# Minibinder mutations against a bacterial DUF4287 domain-containing protein

Target, a bacterial DUF4287 domain-containing protein: MRADYWNVTDEQVVEKTGHPLAHWKSVLDAFGASSKKSNESVEHLQNEHGVPRYWARTLVTWRQKQD

Starting minibinder: PPTAEEAFDEMFRLAKEDMELMMRYARRVAKRLSLEERKRLMRGLFEQVKKRRGSMSVLEIYVARGMMDAVADVFGVEVDREVDDYFDDVLENQ

In silico complex, binder last:
Amino acid sequence: MRADYWNVTDEQVVEKTGHPLAHWKSVLDAFGASSKKSNESVEHLQNEHGVPRYWARTLVTWRQKQD
Amino acid sequence: PPTAEEAFDEMFRLAKEDMELMMRYARRVAKRLSLEERKRLMRGLFEQVKKRRGSMSVLEIYVARGMMDAVADVFGVEVDREVDDYFDDVLENQ
Repeated sequence: MRADYWNVTDEQVVEKTGHPLAHWKSVLDAFGASSKKSNESVEHLQNEHGVPRYWARTLVTWRQKQD
Repeated sequence: PPTAEEAFDEMFRLAKEDMELMMRYARRVAKRLSLEERKRLMRGLFEQVKKRRGSMSVLEIYVARGMMDAVADVFGVEVDREVDDYFDDVLENQ
């Protein structure tokens, strides 16, 4: 993994979370992540989608850096 | 077992290189610690973040946040709300 751990590939994300980046983009966009504090989005992924904390953090950070 | 300072030094160095390497180290550390000792070390790691924050770049602050989450997963402990609030405050004021 690189120093910027949120710079991930679909292969890594599918392996660790069961779904590709496009899936997680859709989930986060539907949640309204861009208008919320990042920890709200992390907790959403943990609580509603069963994503481990570190990977939830990774996906939220990844999505933020796409903007 | 390492002190919080020693653990932070090694974990942060590894996290900047490859978070998976950091998690392997954290698993070795966790193996020698009770749940209460892991919680205590987590608090110590947070104190190290605060102590060193002034010398961290923005990239390094992002890495430190991810590191705390990864260590929490490995240790099987929750990240305190105070830790989350600290990083939100620091990164929102960039």

Every structure and binding outcome here was computed, and none was measured.

## Helix 4 and the helix 1–2 junction

Y62M+R65A ranked far lower than the starting design. Binder Met62 retained the tyrosine's contacts with target Tyr5, Trp6 and Lys65 but lost Thr61. Binder Ala65 gave up the arginine's hydrogen bond to target Ser38 and its packing against Arg57. These losses probably outweighed any relief from separating two positive charges.

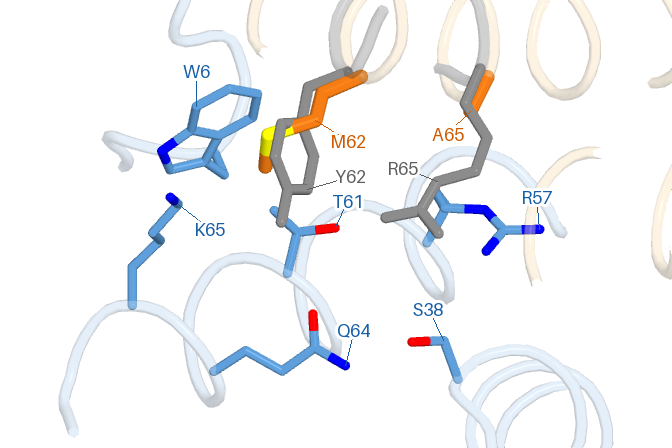
Y62M+R65A near target Trp6, Ser38, Arg57 and Thr61, with old side chains gray, new ones orange and target residues blue. Here and below, any dashes link polar atoms that lie close in one sampled model; the text counts only contacts that most of the models share.

D18F+R65F was predicted to weaken binding greatly. Bulky rings replaced binder Asp18, which had grazed target Met1, and Arg65, which had bonded to target Ser38. No reliable complex was predicted, so neither mutation could be singled out.

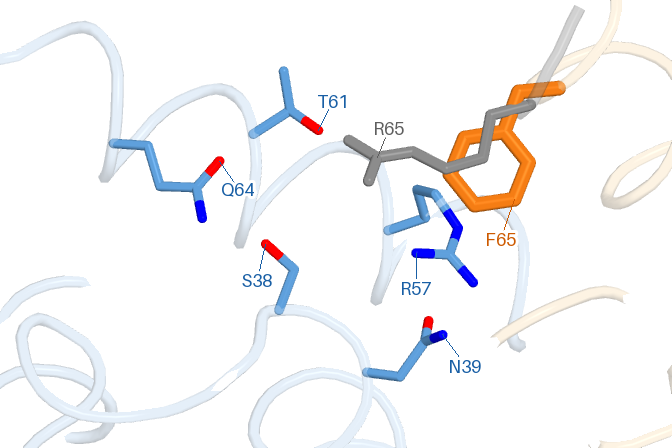
R65F beside target Ser38, Arg57 and Thr61.

K16N+M19F ranked much worse than the start. Binder Asn16 stayed peripheral, and Phe19 lay against target Tyr5 and Tyr54 as the methionine had. However, binder Asp73 lost its packing and backbone hydrogen bond with target Arg53, suggesting a shift in how helix 4 sat.

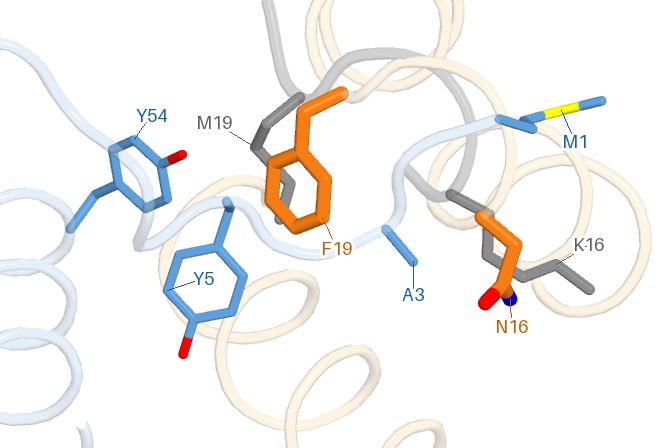
K16N+M19F with target Ala3, Tyr5 and Tyr54.

A15L+R65F was expected to reduce affinity sharply. Binder Ala15 had made no lasting contact, whereas Arg65 had met target Ser38 and Arg57. Neither candidate containing Phe65 could be placed with confidence, which cast suspicion on that ring, although it was never tested alone.

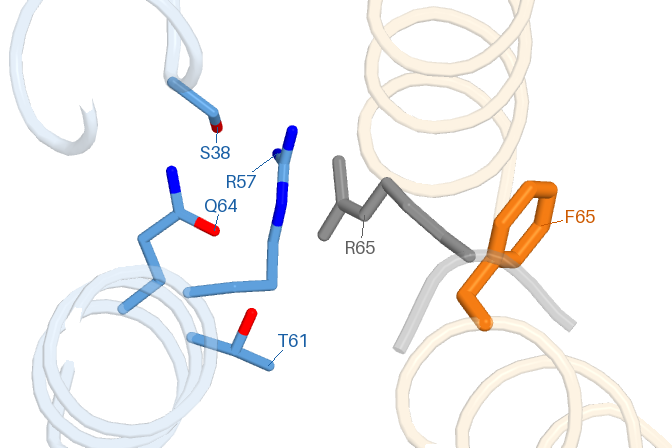
R65F among target Ser38, Arg57, Thr61 and Gln64.

With V63I+R65V, predicted binding was essentially unchanged, and the starting design remained the current lead. Binder Ile63 gained packing against target Ala3, while Val65 kept contact with target Arg57 but lost the Ser38 bond. Salt bridges from binder Arg81 to target Glu43 and binder Asp84 to target Arg57 also disappeared. Gains and losses may have balanced.

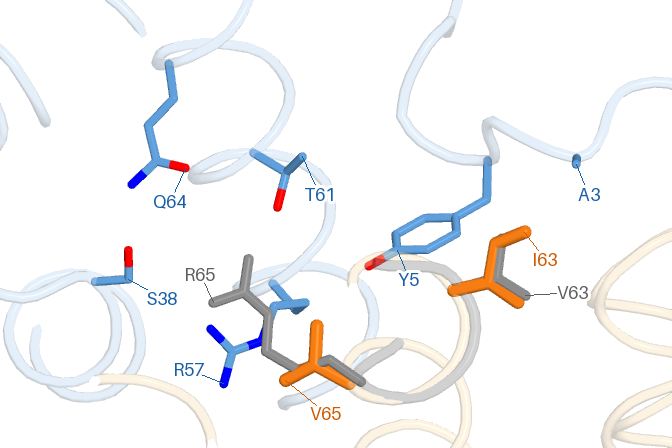
V63I+R65V with target Ala3, Ser38 and Arg57.

R65Q+E92D ranked higher and became the current lead. Binder Gln65 lost the bond to target Ser38 but still rested against Arg57, plausibly preserving useful packing without the repulsion between arginines. Binder Asp92, like the glutamate, only brushed target Lys37. The contacts pointed toward Gln65, but its contribution was not isolated.

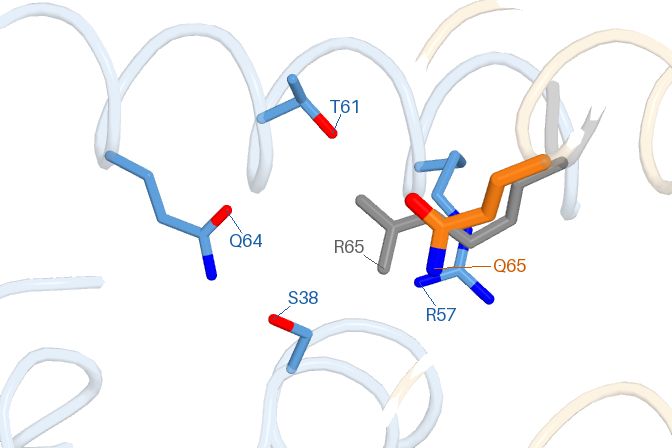
R65Q beside target Ser38 and Arg57.

## Around target Tyr5 and Tyr54

A15E+D73N ranked far below the current lead. Binder Asp73 had accepted a hydrogen bond from the backbone of target Tyr54, whereas Asn73 merely packed there, and binder Ala70 lost its contact with that tyrosine. Binder position 15 remained marginal, skimming target Tyr5 instead of Ala3. A carboxylate may suit this backbone site better than a neutral amide.

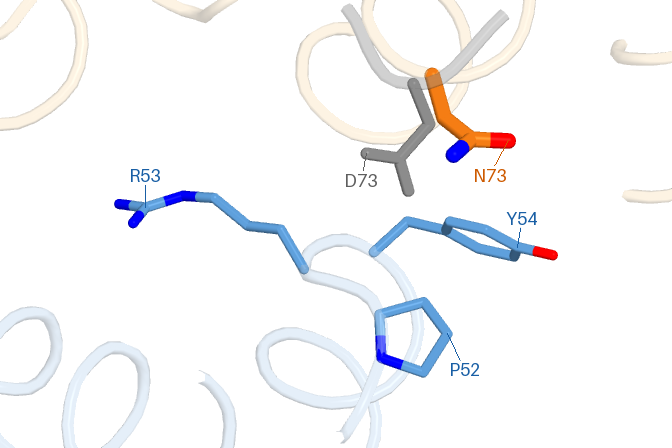
D73N with target Pro52, Arg53 and Tyr54.

Predicted binding was greatly reduced by E17L+G66M. Binder Leu17 lost a faint contact with target Ala3. Binder Met66 pressed against target Tyr5, Tyr54 and Thr58, where glycine had offered little. Meanwhile, binder Leu59 left target Trp6, and binder Tyr62 left target Thr61 and Lys65, suggesting that the added bulk displaced helix 4.

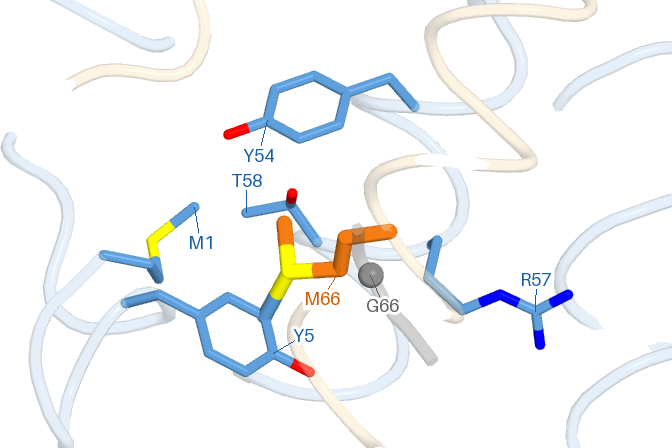
G66M among target Tyr5, Tyr54 and Thr58.

L59I+A70R ranked much lower. Binder Ile59 preserved the contact with target Trp6, and Arg70 added packing with target Tyr5 and a hydrogen bond to Thr58. Yet target Tyr54 lost its contact with binder Met19 and its backbone bond to binder Asp73. The long arginine may have crowded a site that suited alanine.

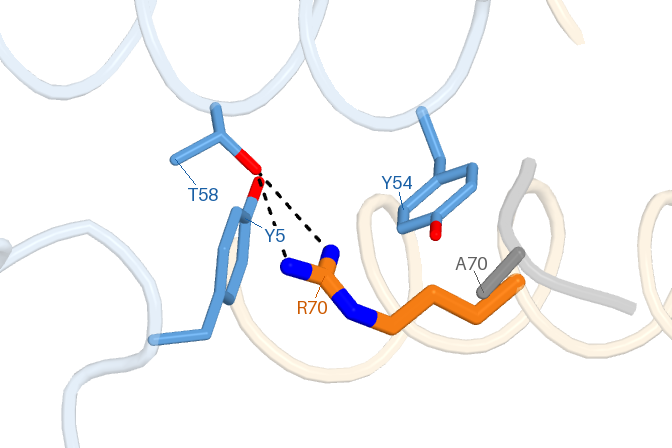
A70R with target Tyr5, Tyr54 and Thr58.

## The target's N-terminus and the interface rim

K16H+Q65N ranked about level with the current lead and was not retained. Binder His16, like lysine, only skimmed the target's N-terminus. Binder Asn65 maintained the packing against target Arg57, consistent with either neutral amide fitting there.

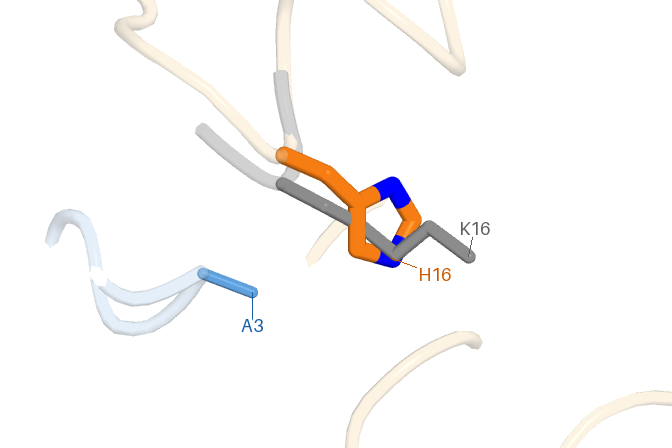
K16H near target Ala3.

M19E+L59Q was predicted to weaken binding. Binder Glu19 kept target Tyr54 but exchanged Tyr5 for Met1, and binder Gln59 touched target Ala3 instead of Trp6. Both mutations put polar groups where hydrophobic side chains had covered aromatic rings, a likely cost.

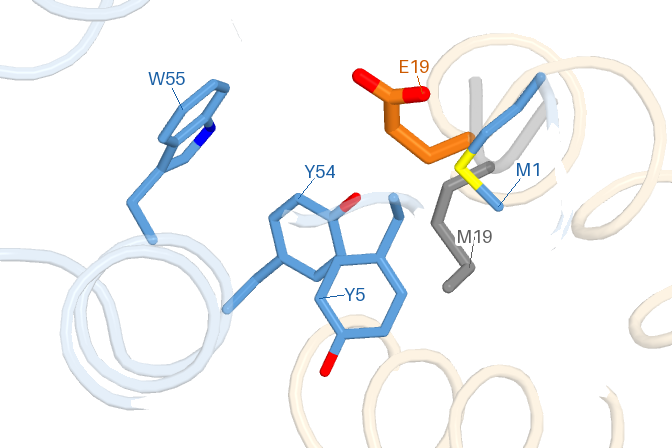
M19E with target Met1, Tyr5 and Tyr54.

K31P+D92E ranked better and became the current lead, keeping Gln65 and restoring the original Glu92. Binder position 31 had no persistent target contact before or after, and position 92 lost its light touch on target Lys37. Binder Leu59 gained packing against target Ala3, but the contacts did not clearly explain the improvement.

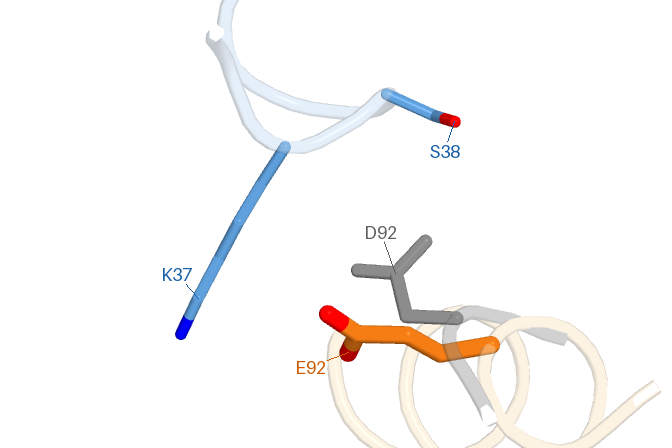
D92E near target Lys37 and Ser38.

E17Q+D18L was expected to reduce affinity severely. In the current lead, binder Glu17 had packed against target Met1 and shared a backbone hydrogen bond with Arg2, which binder Asp18 also grazed. Removing two acids near that arginine may have mattered, but the candidate's placement was too uncertain to tell.

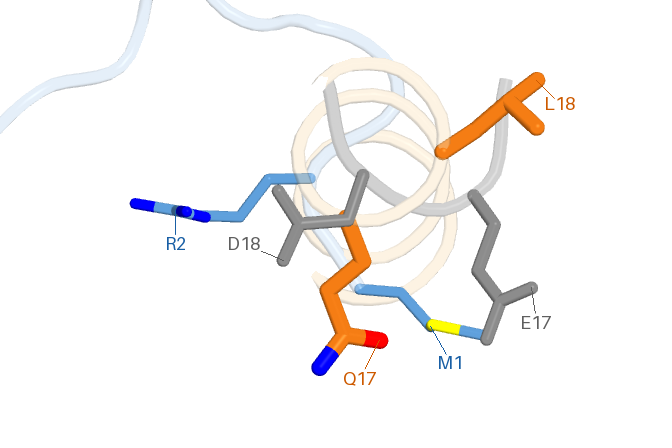
E17Q+D18L laid onto the earlier design's pose, near target Met1 and Arg2.

## The binding faces of helices 4 and 5

D18E+D73F ranked lower. Binder Glu18 stayed at the margin, near target Ala3 instead of Arg2. Binder Phe73 made no stable contact, forfeiting the aspartate's hydrogen bonds to the backbone of target Arg53 and Tyr54, and binder Met23 also lost that tyrosine. As with Asn73, the missing carboxylate was a plausible cause.

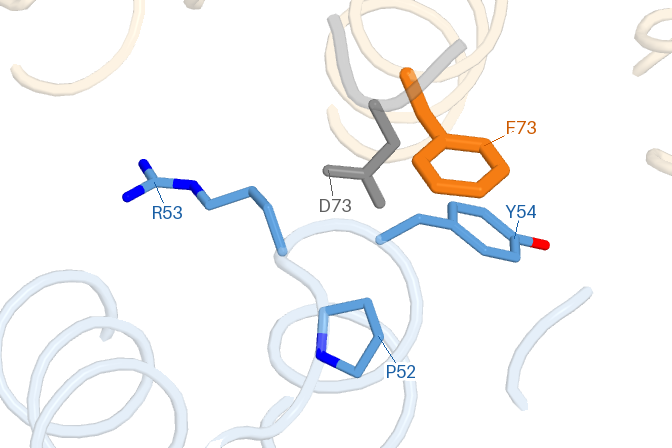
D73F beside target Pro52, Arg53 and Tyr54.

For Y62H+G66S, predicted binding was reduced. The smaller binder His62 held target Trp6 but no longer reached Thr61 or Lys65. Binder Ser66 gained packing against target Tyr5 and Tyr54, while binder Met19 lost Tyr5. Either shorter reach at 62 or crowding at 66 could have been responsible.

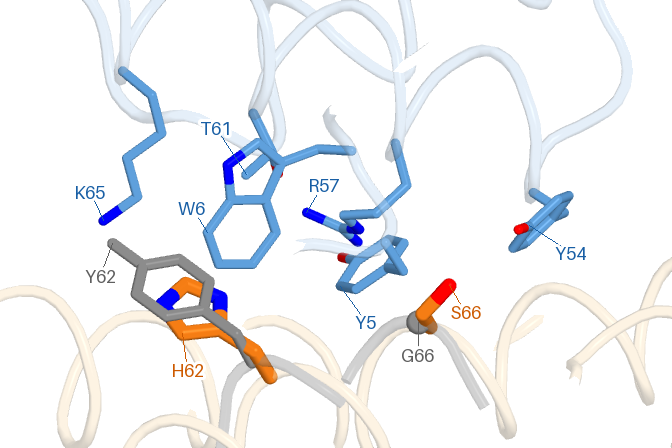
Y62H+G66S with target Tyr5, Trp6, Tyr54, Thr61 and Lys65.

D84K+D88S was predicted to strengthen binding, and both mutations were carried forward. Binder Asp84 had formed salt bridges with target Arg53 and Arg57 but sat near the like-charged Glu43. Lys84 paired with target Glu43 in place of binder Arg81 and kept the backbone bond with target Asn39, although it now faced a like charge in Arg53. Binder Ser88 lost the aspartate's bond and packing with target Asn39, while binder Glu92 gained hydrogen bonds to the side chain and backbone of target Ser38. Helix 5 may thus have found a better seat, though neither mutation could be credited alone.

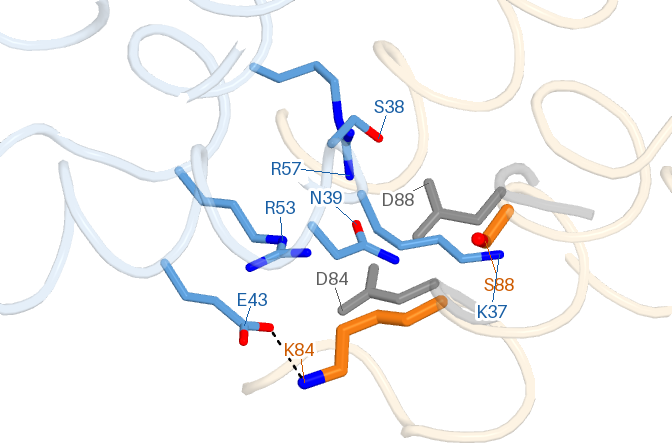
D84K+D88S with target Ser38, Asn39, Glu43, Arg53 and Arg57.

## Target Arg53, Tyr54 and Arg57

M19R+A70D ranked far worse than the current lead. Binder Met19 and Ala70 had both lain against target Tyr54, and charged replacements probably suited that aromatic surface poorly. The prediction gave no dependable bound arrangement to confirm this.

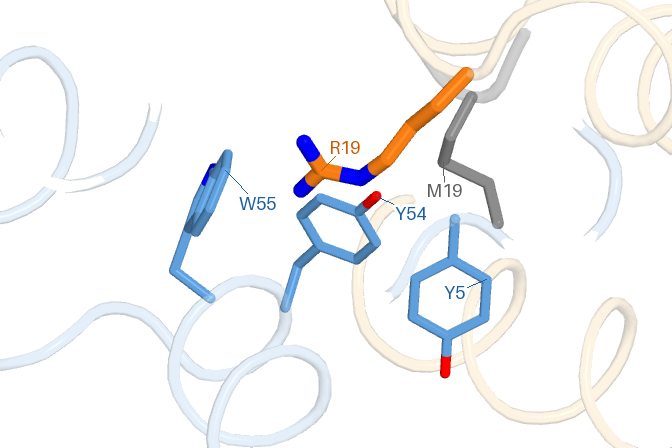
M19R laid onto the earlier design's pose, near target Tyr5, Tyr54 and Trp55.

A large loss of affinity was predicted for E17R+D69A, which could not be positioned reliably. Binder Glu17 had only brushed target Met1 and Arg2 in the current lead, whereas Asp69 had formed salt bridges with target Arg53 and Arg57. Losing those bridges seemed the likelier cause.

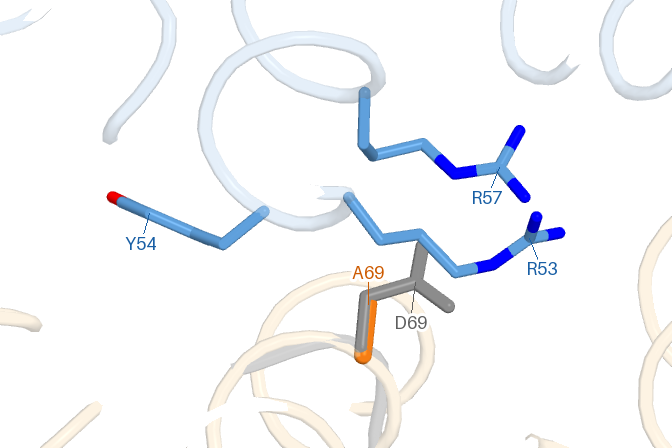
D69A laid onto the earlier design's pose, near target Arg53, Tyr54 and Arg57.

D69R+D73N ranked far lower and yielded no trustworthy complex. It put a positive charge where binder Asp69 had paired with target Arg53 and Arg57, and neutralized binder Asp73, the partner of the adjacent target backbone. Repulsion and weaker hydrogen bonding may both have contributed.

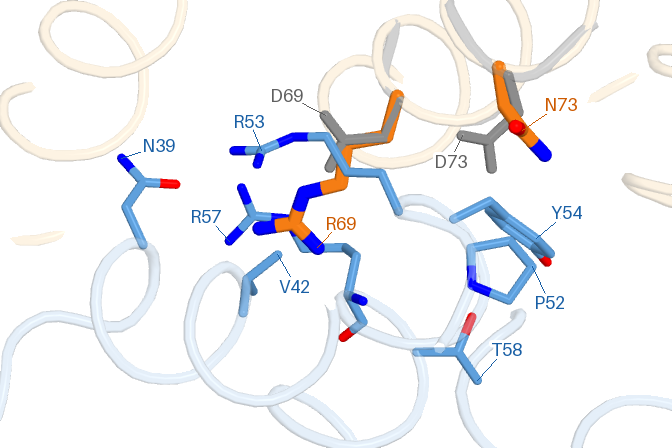
D69R+D73N laid onto the earlier design's pose, near target Pro52, Arg53, Tyr54 and Arg57.

## The whole interface

The best design carried K31P+R65Q+D84K+D88S. It ranked far higher than the start, and its interface was predicted with confidence.

Final sequence: PPTAEEAFDEMFRLAKEDMELMMRYARRVAPRLSLEERKRLMRGLFEQVKKRRGSMSVLEIYVAQGMMDAVADVFGVEVDREVKDYFSDVLENQ

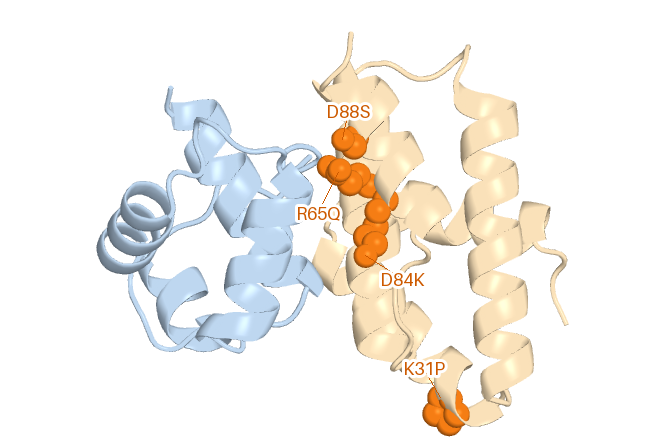
The final complex, with the target pale blue, the binder pale orange and side chains that differ from the start as orange spheres.

The predictions favored an acidic center on binder helix 4, with Asp69 pairing with target Arg53 and Arg57, and Asp73 bonding to the backbone of target Arg53 and Tyr54. Around it they favored hydrophobic cover for the target's aromatic rings: binder Met19 and Met23 against Tyr54, and binder Leu59 and Tyr62 against Trp6. At binder position 65, a neutral side chain large enough to reach target Arg57 fared best. On helix 5, the preferred combination was Lys84 facing target Glu43, a small Ser88, and Glu92 bonding to target Ser38.

The predictions disfavored candidates that removed binder Asp69 or Asp73, enlarged Gly66 or Ala70, shortened Tyr62, charged position 19, or placed phenylalanine at 19 or 65. New contacts did not help when established ones around target Trp6 and Tyr54 were lost. Because mutations were tested in pairs, these preferences for individual positions remained inferences.